Scientist: The target is the chromate resistance protein of a Chloroflexota bacterium: MPLHFITRERIHVDRISTAWAIRKFVDPEATFEFVPRTADVTAMAGIPFDVRGAELGHHRGRCTLEALIDKYGLDDEPLRRMSRVVRAADLPHDEPSPAVTAGVLAIFDGVRDGSTSDEQRLERGFVVCDALYAWCQRTASALIED

The starting minibinder is: HRFTDEEIDELESALKHYVLDLRAEAARLGPRGARRARRRSKRARRIAHRQIQGLKDGDDDEKDRLIALIARLYARSNAPELLRRVARILAQ

Here is the predicted structure of the unmutated complex.
């Protein structure tokens, strides 16, 4: 039976990349539901992510994608590199950000604001995530030097 | 003033870009300038994380605090693009 995930509507870089990683590394048949901020997700059937109180959410300066990696033990170096870019775009931190961070944030702003539904945001955002992941598959020095 | 979800998202993105701009500025400065820019960025990051999360949770009091905080940040900022983006959001 496919896993079902639930998150807040008007998805952006962290939620889009988390959904992407779920389909790529956890369950390729996973389904997603997008709910208003006011919805009580504890009463719903599904795994919440990036909603108040969720295990898969922002904890101790880490983003939801990083929480996903930890929960499912996703041992993939390009994914870990991608997650640092996503964290920097979504949760600006004290350490220097990868050079691509502002560009990634701007692209995902465009995906969020230029789309008419969260389904469209996933469709368009998954293309961007595929490209970012492919870029992260290069050597570690290429990501660090950018 | 009550912010729509779209307006909250725009404010959040503007703050994130402001933090990133400060970090880029820090990377171009000498040690003392970089330290000052990092402190400003750290303050802005902490504010963005706490206040925006409150807005996402639907707390109307957090909206008023965010407006007041944005005003204080811009009183000390020379980032005109960020000021224009926030002004556009607040005029909506």

Colleague: Nothing here is measured in a lab; structures and outcomes alike are computed predictions.

Scientist: Are the binder mutations p.His17Lys, p.Ser41Ala and p.Lys63Arg worth making? His17 rests on target Leu105 and Ala106 and hydrogen-bonds to Asp109; the others make no lasting contact.

Colleague: Probably, yes. Binding is predicted to improve, so this mutant becomes the current lead. Lys17 loses the histidine's contacts, Ala41 makes none, and Arg63 lies against target Arg37 despite their like charges. Binder His49 and Lys56 gain bonds to target Pro92 and Asp90, respectively. No single mutation can take the credit.

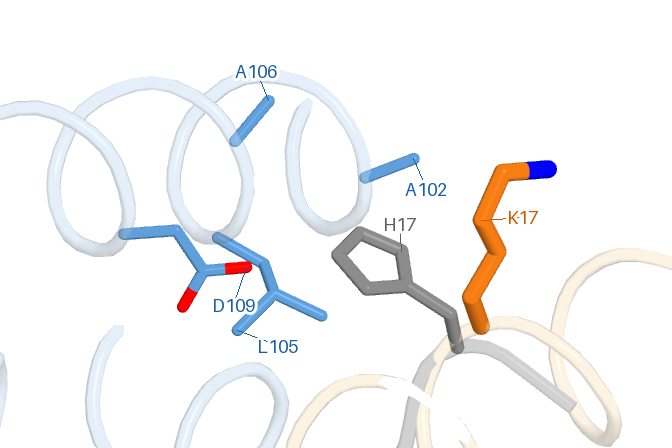
Position 17 with p.His17Lys near target Leu105, Ala106 and Asp109, the old side chain gray, the new orange and target residues blue. Dashes in these pictures mark polar contacts in a single prediction; only those that persist from model to model count as bonds in the text.

Scientist: Suppose we add p.Ala27Arg, where alanine has no steady target contact. Would the binder be poorer?

Colleague: Yes, it is predicted to be poorer. Arg27 only grazes target Ser97, which doesn't explain the drop.

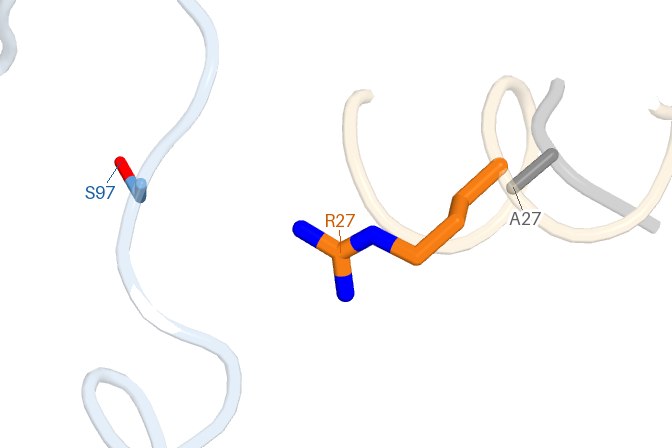
The p.Ala27Arg site beside target Ser97.

Scientist: Up, down or flat for p.Arg23Lys, p.Arg46His and p.Asp59Phe? Arg23 contacts target Pro96 and Ser97, Arg46 salt-bridges to Asp94, and Asp59 brushes Arg37 and Arg52.

Colleague: Sharply down in predicted binding. Lys23 keeps its partners, but His46 and Phe59 hold nothing, and binder His49, Ile52 and Lys56 lose contacts. The missing salt bridges to target Asp94 and Asp90 may contribute.

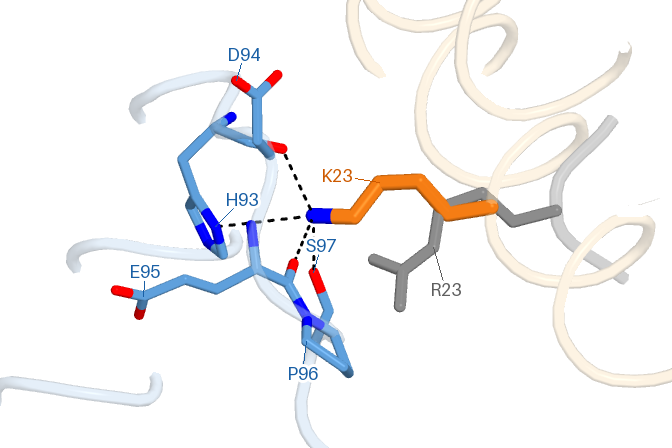
The p.Arg23Lys site along target His93 to Ser97.

Scientist: Do p.His49Tyr, p.Ala75Leu and p.Ala91His strengthen or weaken the complex? His49 touches target Leu91 and hydrogen-bonds to Pro92's backbone; neither alanine has a steady partner.

Colleague: They greatly weaken it in the prediction. Tyr49 keeps the packing but loses the hydrogen bond, perhaps because its hydroxyl sits too far out. The other two remain off the target, though they could affect the binder's fold.

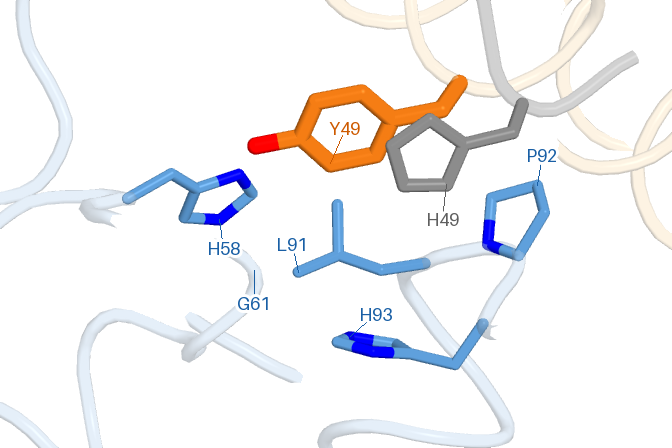
The p.His49Tyr site near target Leu91, Pro92 and His93.

Scientist: Would you expect p.Glu6Asp, p.Leu20Met and p.Asp57Ser to help engagement? Glu6 lies against target Arg10, Leu20 against Thr101 and Ala102, and Asp57 skims Arg52.

Colleague: No, they should hinder it severely. No reliable bound arrangement is predicted, so I can't describe new contacts or single out a cause.

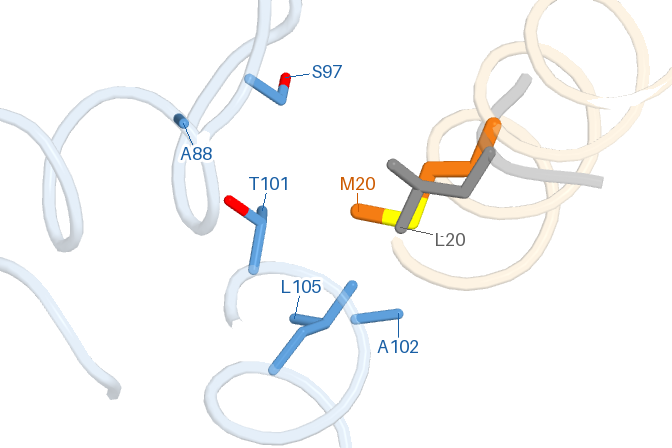
The p.Leu20Met site by target Thr101, Ala102 and Leu105.

Scientist: Are p.Arg45His and p.Ile52Arg worth it? Arg45 hydrogen-bonds to target His93's backbone and touches Asp94; Ile52 sits on Leu91 and Pro92.

Colleague: Probably not; binding is predicted to fall. His45 bonds to target Pro92's backbone and Arg52 salt-bridges to Asp90, but binder His49 and Lys56 lose their bonds to those same residues. The newcomers may merely displace existing partners while giving up hydrophobic packing.

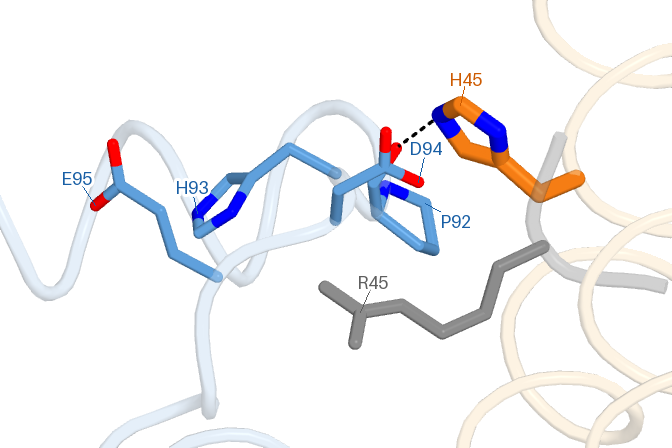
The p.Arg45His site along target Pro92 to Glu95.

Scientist: Suppose p.Glu6Ala and p.Arg45Tyr were present, replacing the side chains against target Arg10 and against His93 and Asp94. A poorer binder?

Colleague: No, predicted to be about as good as before. Ala6 hardly reaches target Arg10, while Tyr45 lies along Pro92 to Asp94 and bonds to Asp94's backbone. A large polar ring seems able to stand in for arginine here.

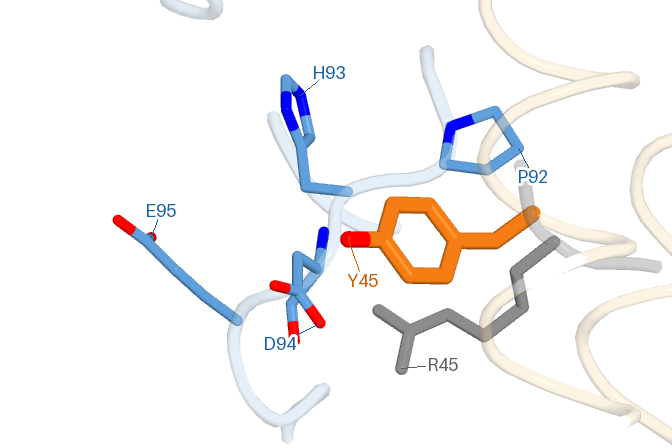
The p.Arg45Tyr site along target Pro92 to Glu95.

Scientist: Up, down or flat for p.Asp9Asn, p.Arg23Leu and p.Ile52Phe? Asp9 salt-bridges to target Arg10 and touches Arg112, Arg23 contacts Pro96 and Ser97, and Ile52 covers Leu91 and Pro92.

Colleague: Far down in the prediction, with no trustworthy complex. Removing a charge, losing a hydrogen-bonding group or adding bulk could each be responsible.

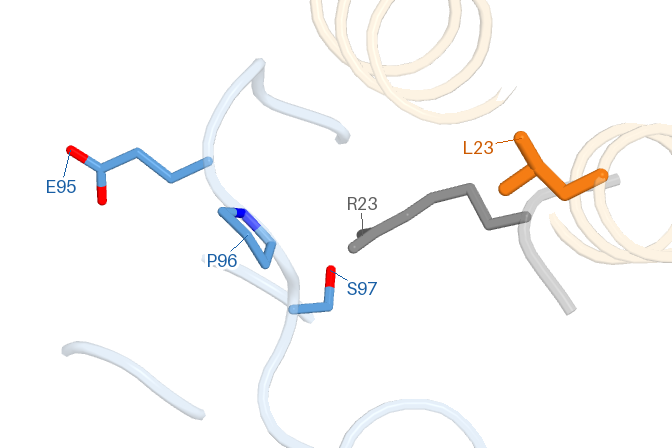
The p.Arg23Leu site near target Glu95 to Ser97, with the mutant overlaid on the earlier pose.

Scientist: Does p.Arg63Ser strengthen or weaken the complex? Arg63 sits against target Arg37, positive beside positive.

Colleague: It is predicted to weaken it greatly, leaving no convincing placement. Arginines can stack despite their charge, but the starting lysine needed no such contact for a bound model, so the contacts don't fully explain this.

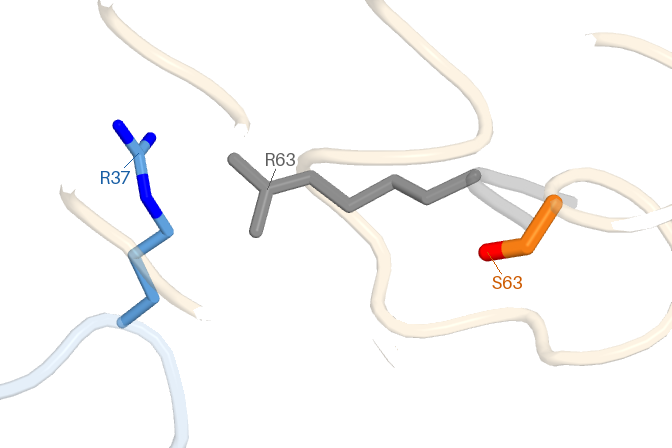
The p.Arg63Ser site beside target Arg37.

Scientist: Would you expect p.Leu20Val to help? Leu20 nestles against target Thr101 and Ala102.

Colleague: No, it should hinder engagement badly; the prediction finds no dependable complex. Valine is shorter and less suited to helices, so leucine's particular shape probably matters, which also fits the earlier methionine mutant.

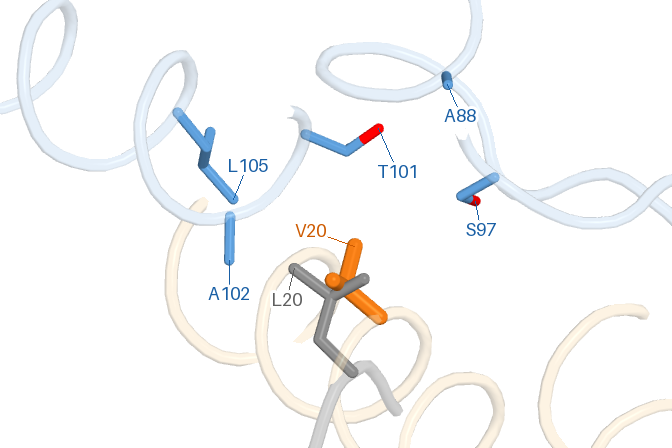
The p.Leu20Val site by target Thr101, Ala102 and Leu105.

Scientist: Is p.Arg23Glu worth making? Arg23 leans on target Pro96 and hydrogen-bonds to Ser97.

Colleague: Probably, yes. A gain in binding is predicted, making this the current lead. Glu23 bonds to both the backbone and side chain of target Ser97, although binder Lys16 loses its salt bridge to Asp90. A carboxylate likely suits the serine because it can accept hydrogen bonds from both its amide and its hydroxyl.

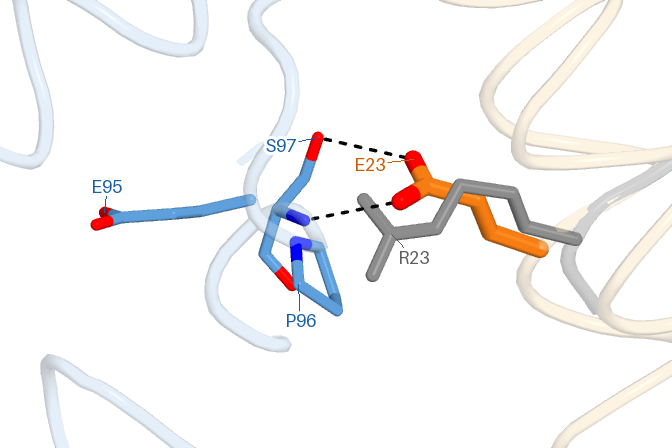
The p.Arg23Glu site near target Glu95 to Ser97.

Scientist: Suppose we add p.Lys16Leu, p.Arg45Met and p.Gln53Arg. Lys16 bonds to the backbone of target Ala89 and Asp90, Arg45 now to that of His93 through Glu95, and Gln53 brushes His58 and Leu91. Poorer?

Colleague: Yes, predicted to be much poorer, with no credible bound structure. Leucine and methionine cannot donate those side-chain hydrogen bonds, a plausible cause, though Arg53 may contribute.

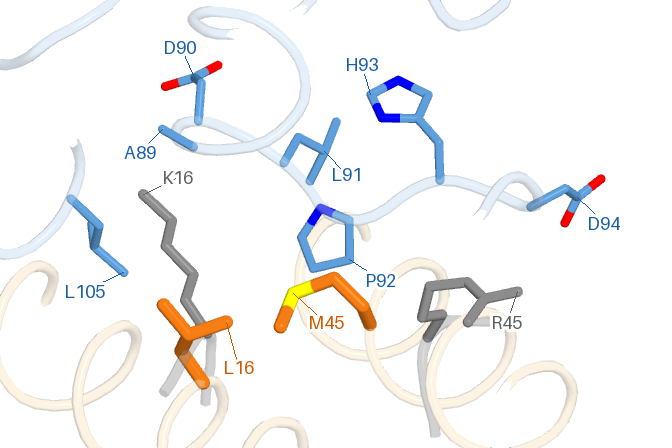
The p.Lys16Leu and p.Arg45Met sites near target Ala89 to Asp94 and Leu105, with the mutant overlaid on the earlier pose.

Scientist: Up, down or flat for p.Glu12Ile and p.Lys17His? Neither old residue holds the target steadily.

Colleague: Up in predicted binding, and the current lead takes both. His17 regains target Leu105, Ala106 and Asp109, its ring apparently combining packing with hydrogen bonding. Binder Asp5 also gains a salt bridge to target Arg37. Ile12 makes no steady contact, but could still share the credit.

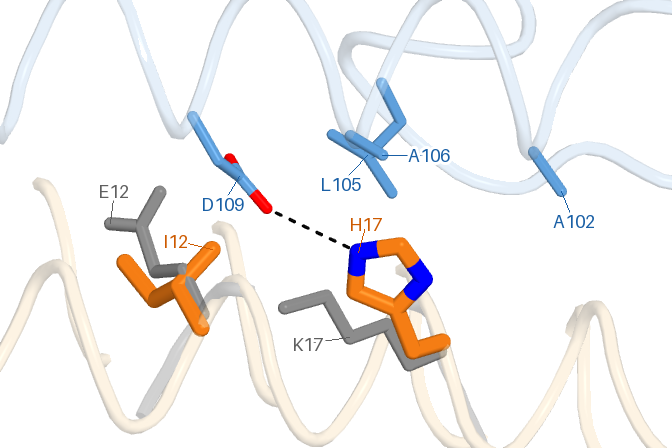
The p.Lys17His and p.Glu12Ile sites, with target Leu105, Ala106 and Asp109.

Scientist: Do p.His17Tyr and p.Glu23Gln strengthen or weaken the complex? His17 has those three partners, and Glu23 grips target Ser97.

Colleague: They weaken it in the prediction. Tyr17 keeps target Leu105 and Asp109 but loses Ala106. Gln23 still bonds to Ser97, but trades its backbone for His93's. Either the larger ring or the lost charge may loosen the fit.

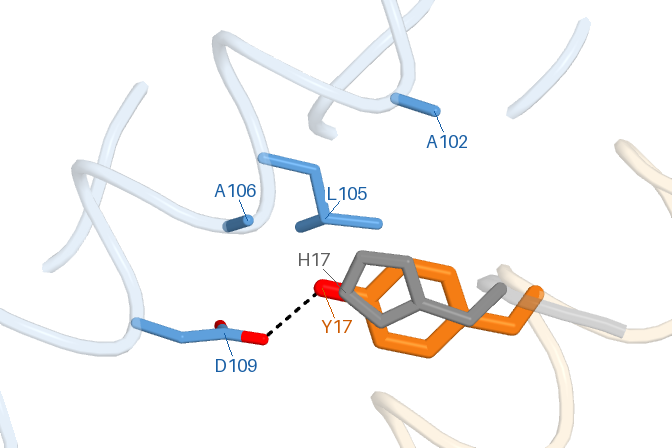
The p.His17Tyr site by target Leu105, Ala106 and Asp109.

Scientist: Would you expect p.His49Arg and p.Ile67Val to help? His49 touches target Leu91 and bonds to Pro92's backbone; Ile67 has no steady target contact.

Colleague: No, predicted engagement seems unaffected, so neither is kept. Val67 stays off the target. Arg49 preserves the backbone bond, unlike tyrosine, and adds a salt bridge to target Asp94. Contacts lost by binder Glu23 and Arg45 may offset that.

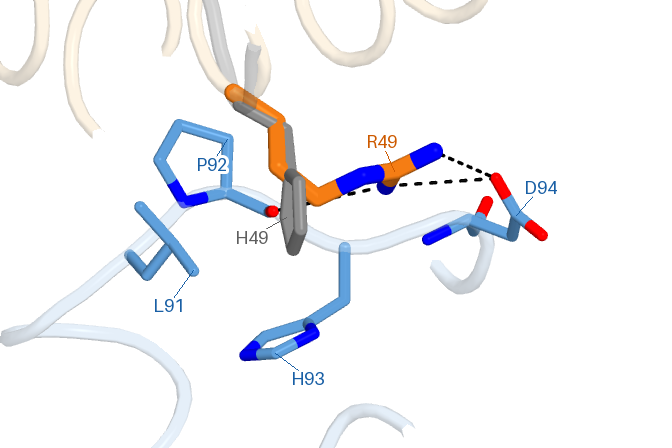
The p.His49Arg site along target Leu91 to Asp94.

Scientist: Is p.Ala48Arg worth it? Ala48 just grazes target Pro92.

Colleague: Probably not; predicted binding falls steeply. Arg48 finds no steady partner, and binder Lys16, Glu23 and Arg45 each lose a contact. Its bulk may unsettle the fit against the target's loop.

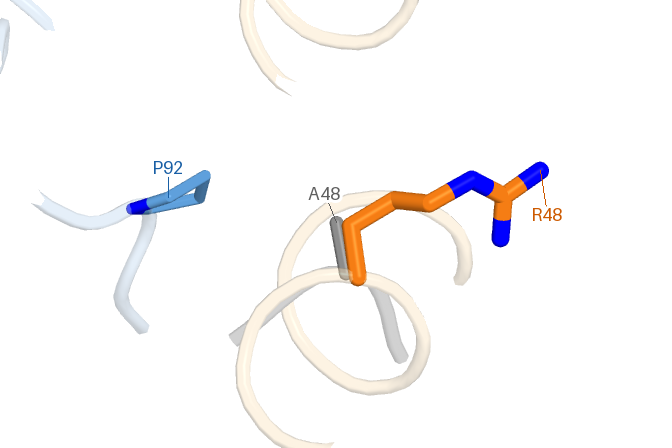
The p.Ala48Arg site beside target Pro92.

Scientist: Which design is best overall?

Colleague: The current lead, predicted to bind far better than the start. It carries p.Glu12Ile, p.Arg23Glu, p.Ser41Ala and p.Lys63Arg, with His17 restored: HRFTDEEIDELISALKHYVLDLEAEAARLGPRGARRARRRAKRARRIAHRQIQGLKDGDDDERDRLIALIARLYARSNAPELLRRVARILAQ

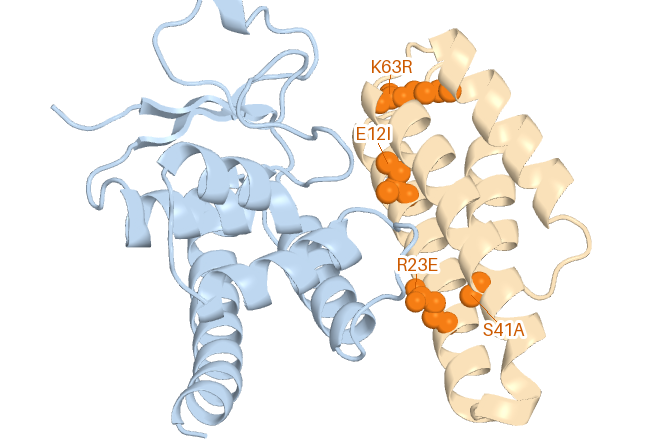
The final complex, target pale blue and binder pale orange, with side chains that differ from the start as orange spheres.

Scientist: So what does this target want from a binder?

Colleague: On the binder's first helix, the predictions favor Leu20 against target Thr101 and Ala102, and a carboxylate at 23 for Ser97. Both have support from single mutations. They also favor His17 against the target helix bearing Leu105 and Asp109, and retain Asp5 and Asp9 opposite target Arg37 and Arg10, with Ser13 bonding to Asp109 and Arg112.

The target's loop from Asp90 to Glu95 seems to want hydrogen-bond donors for its backbone, supplied by binder Lys16, arginine or tyrosine at 45, and histidine or arginine at 49. Binder Ile52 covers its Leu91 and Pro92, while Arg46 and Lys56 pair with its aspartates. That evidence comes from combined mutations and is less certain.

The predictions argue against valine at binder position 20, serine at 63, arginine at 27 or 48 and, more tentatively, replacing the donors to that loop with hydrophobic side chains.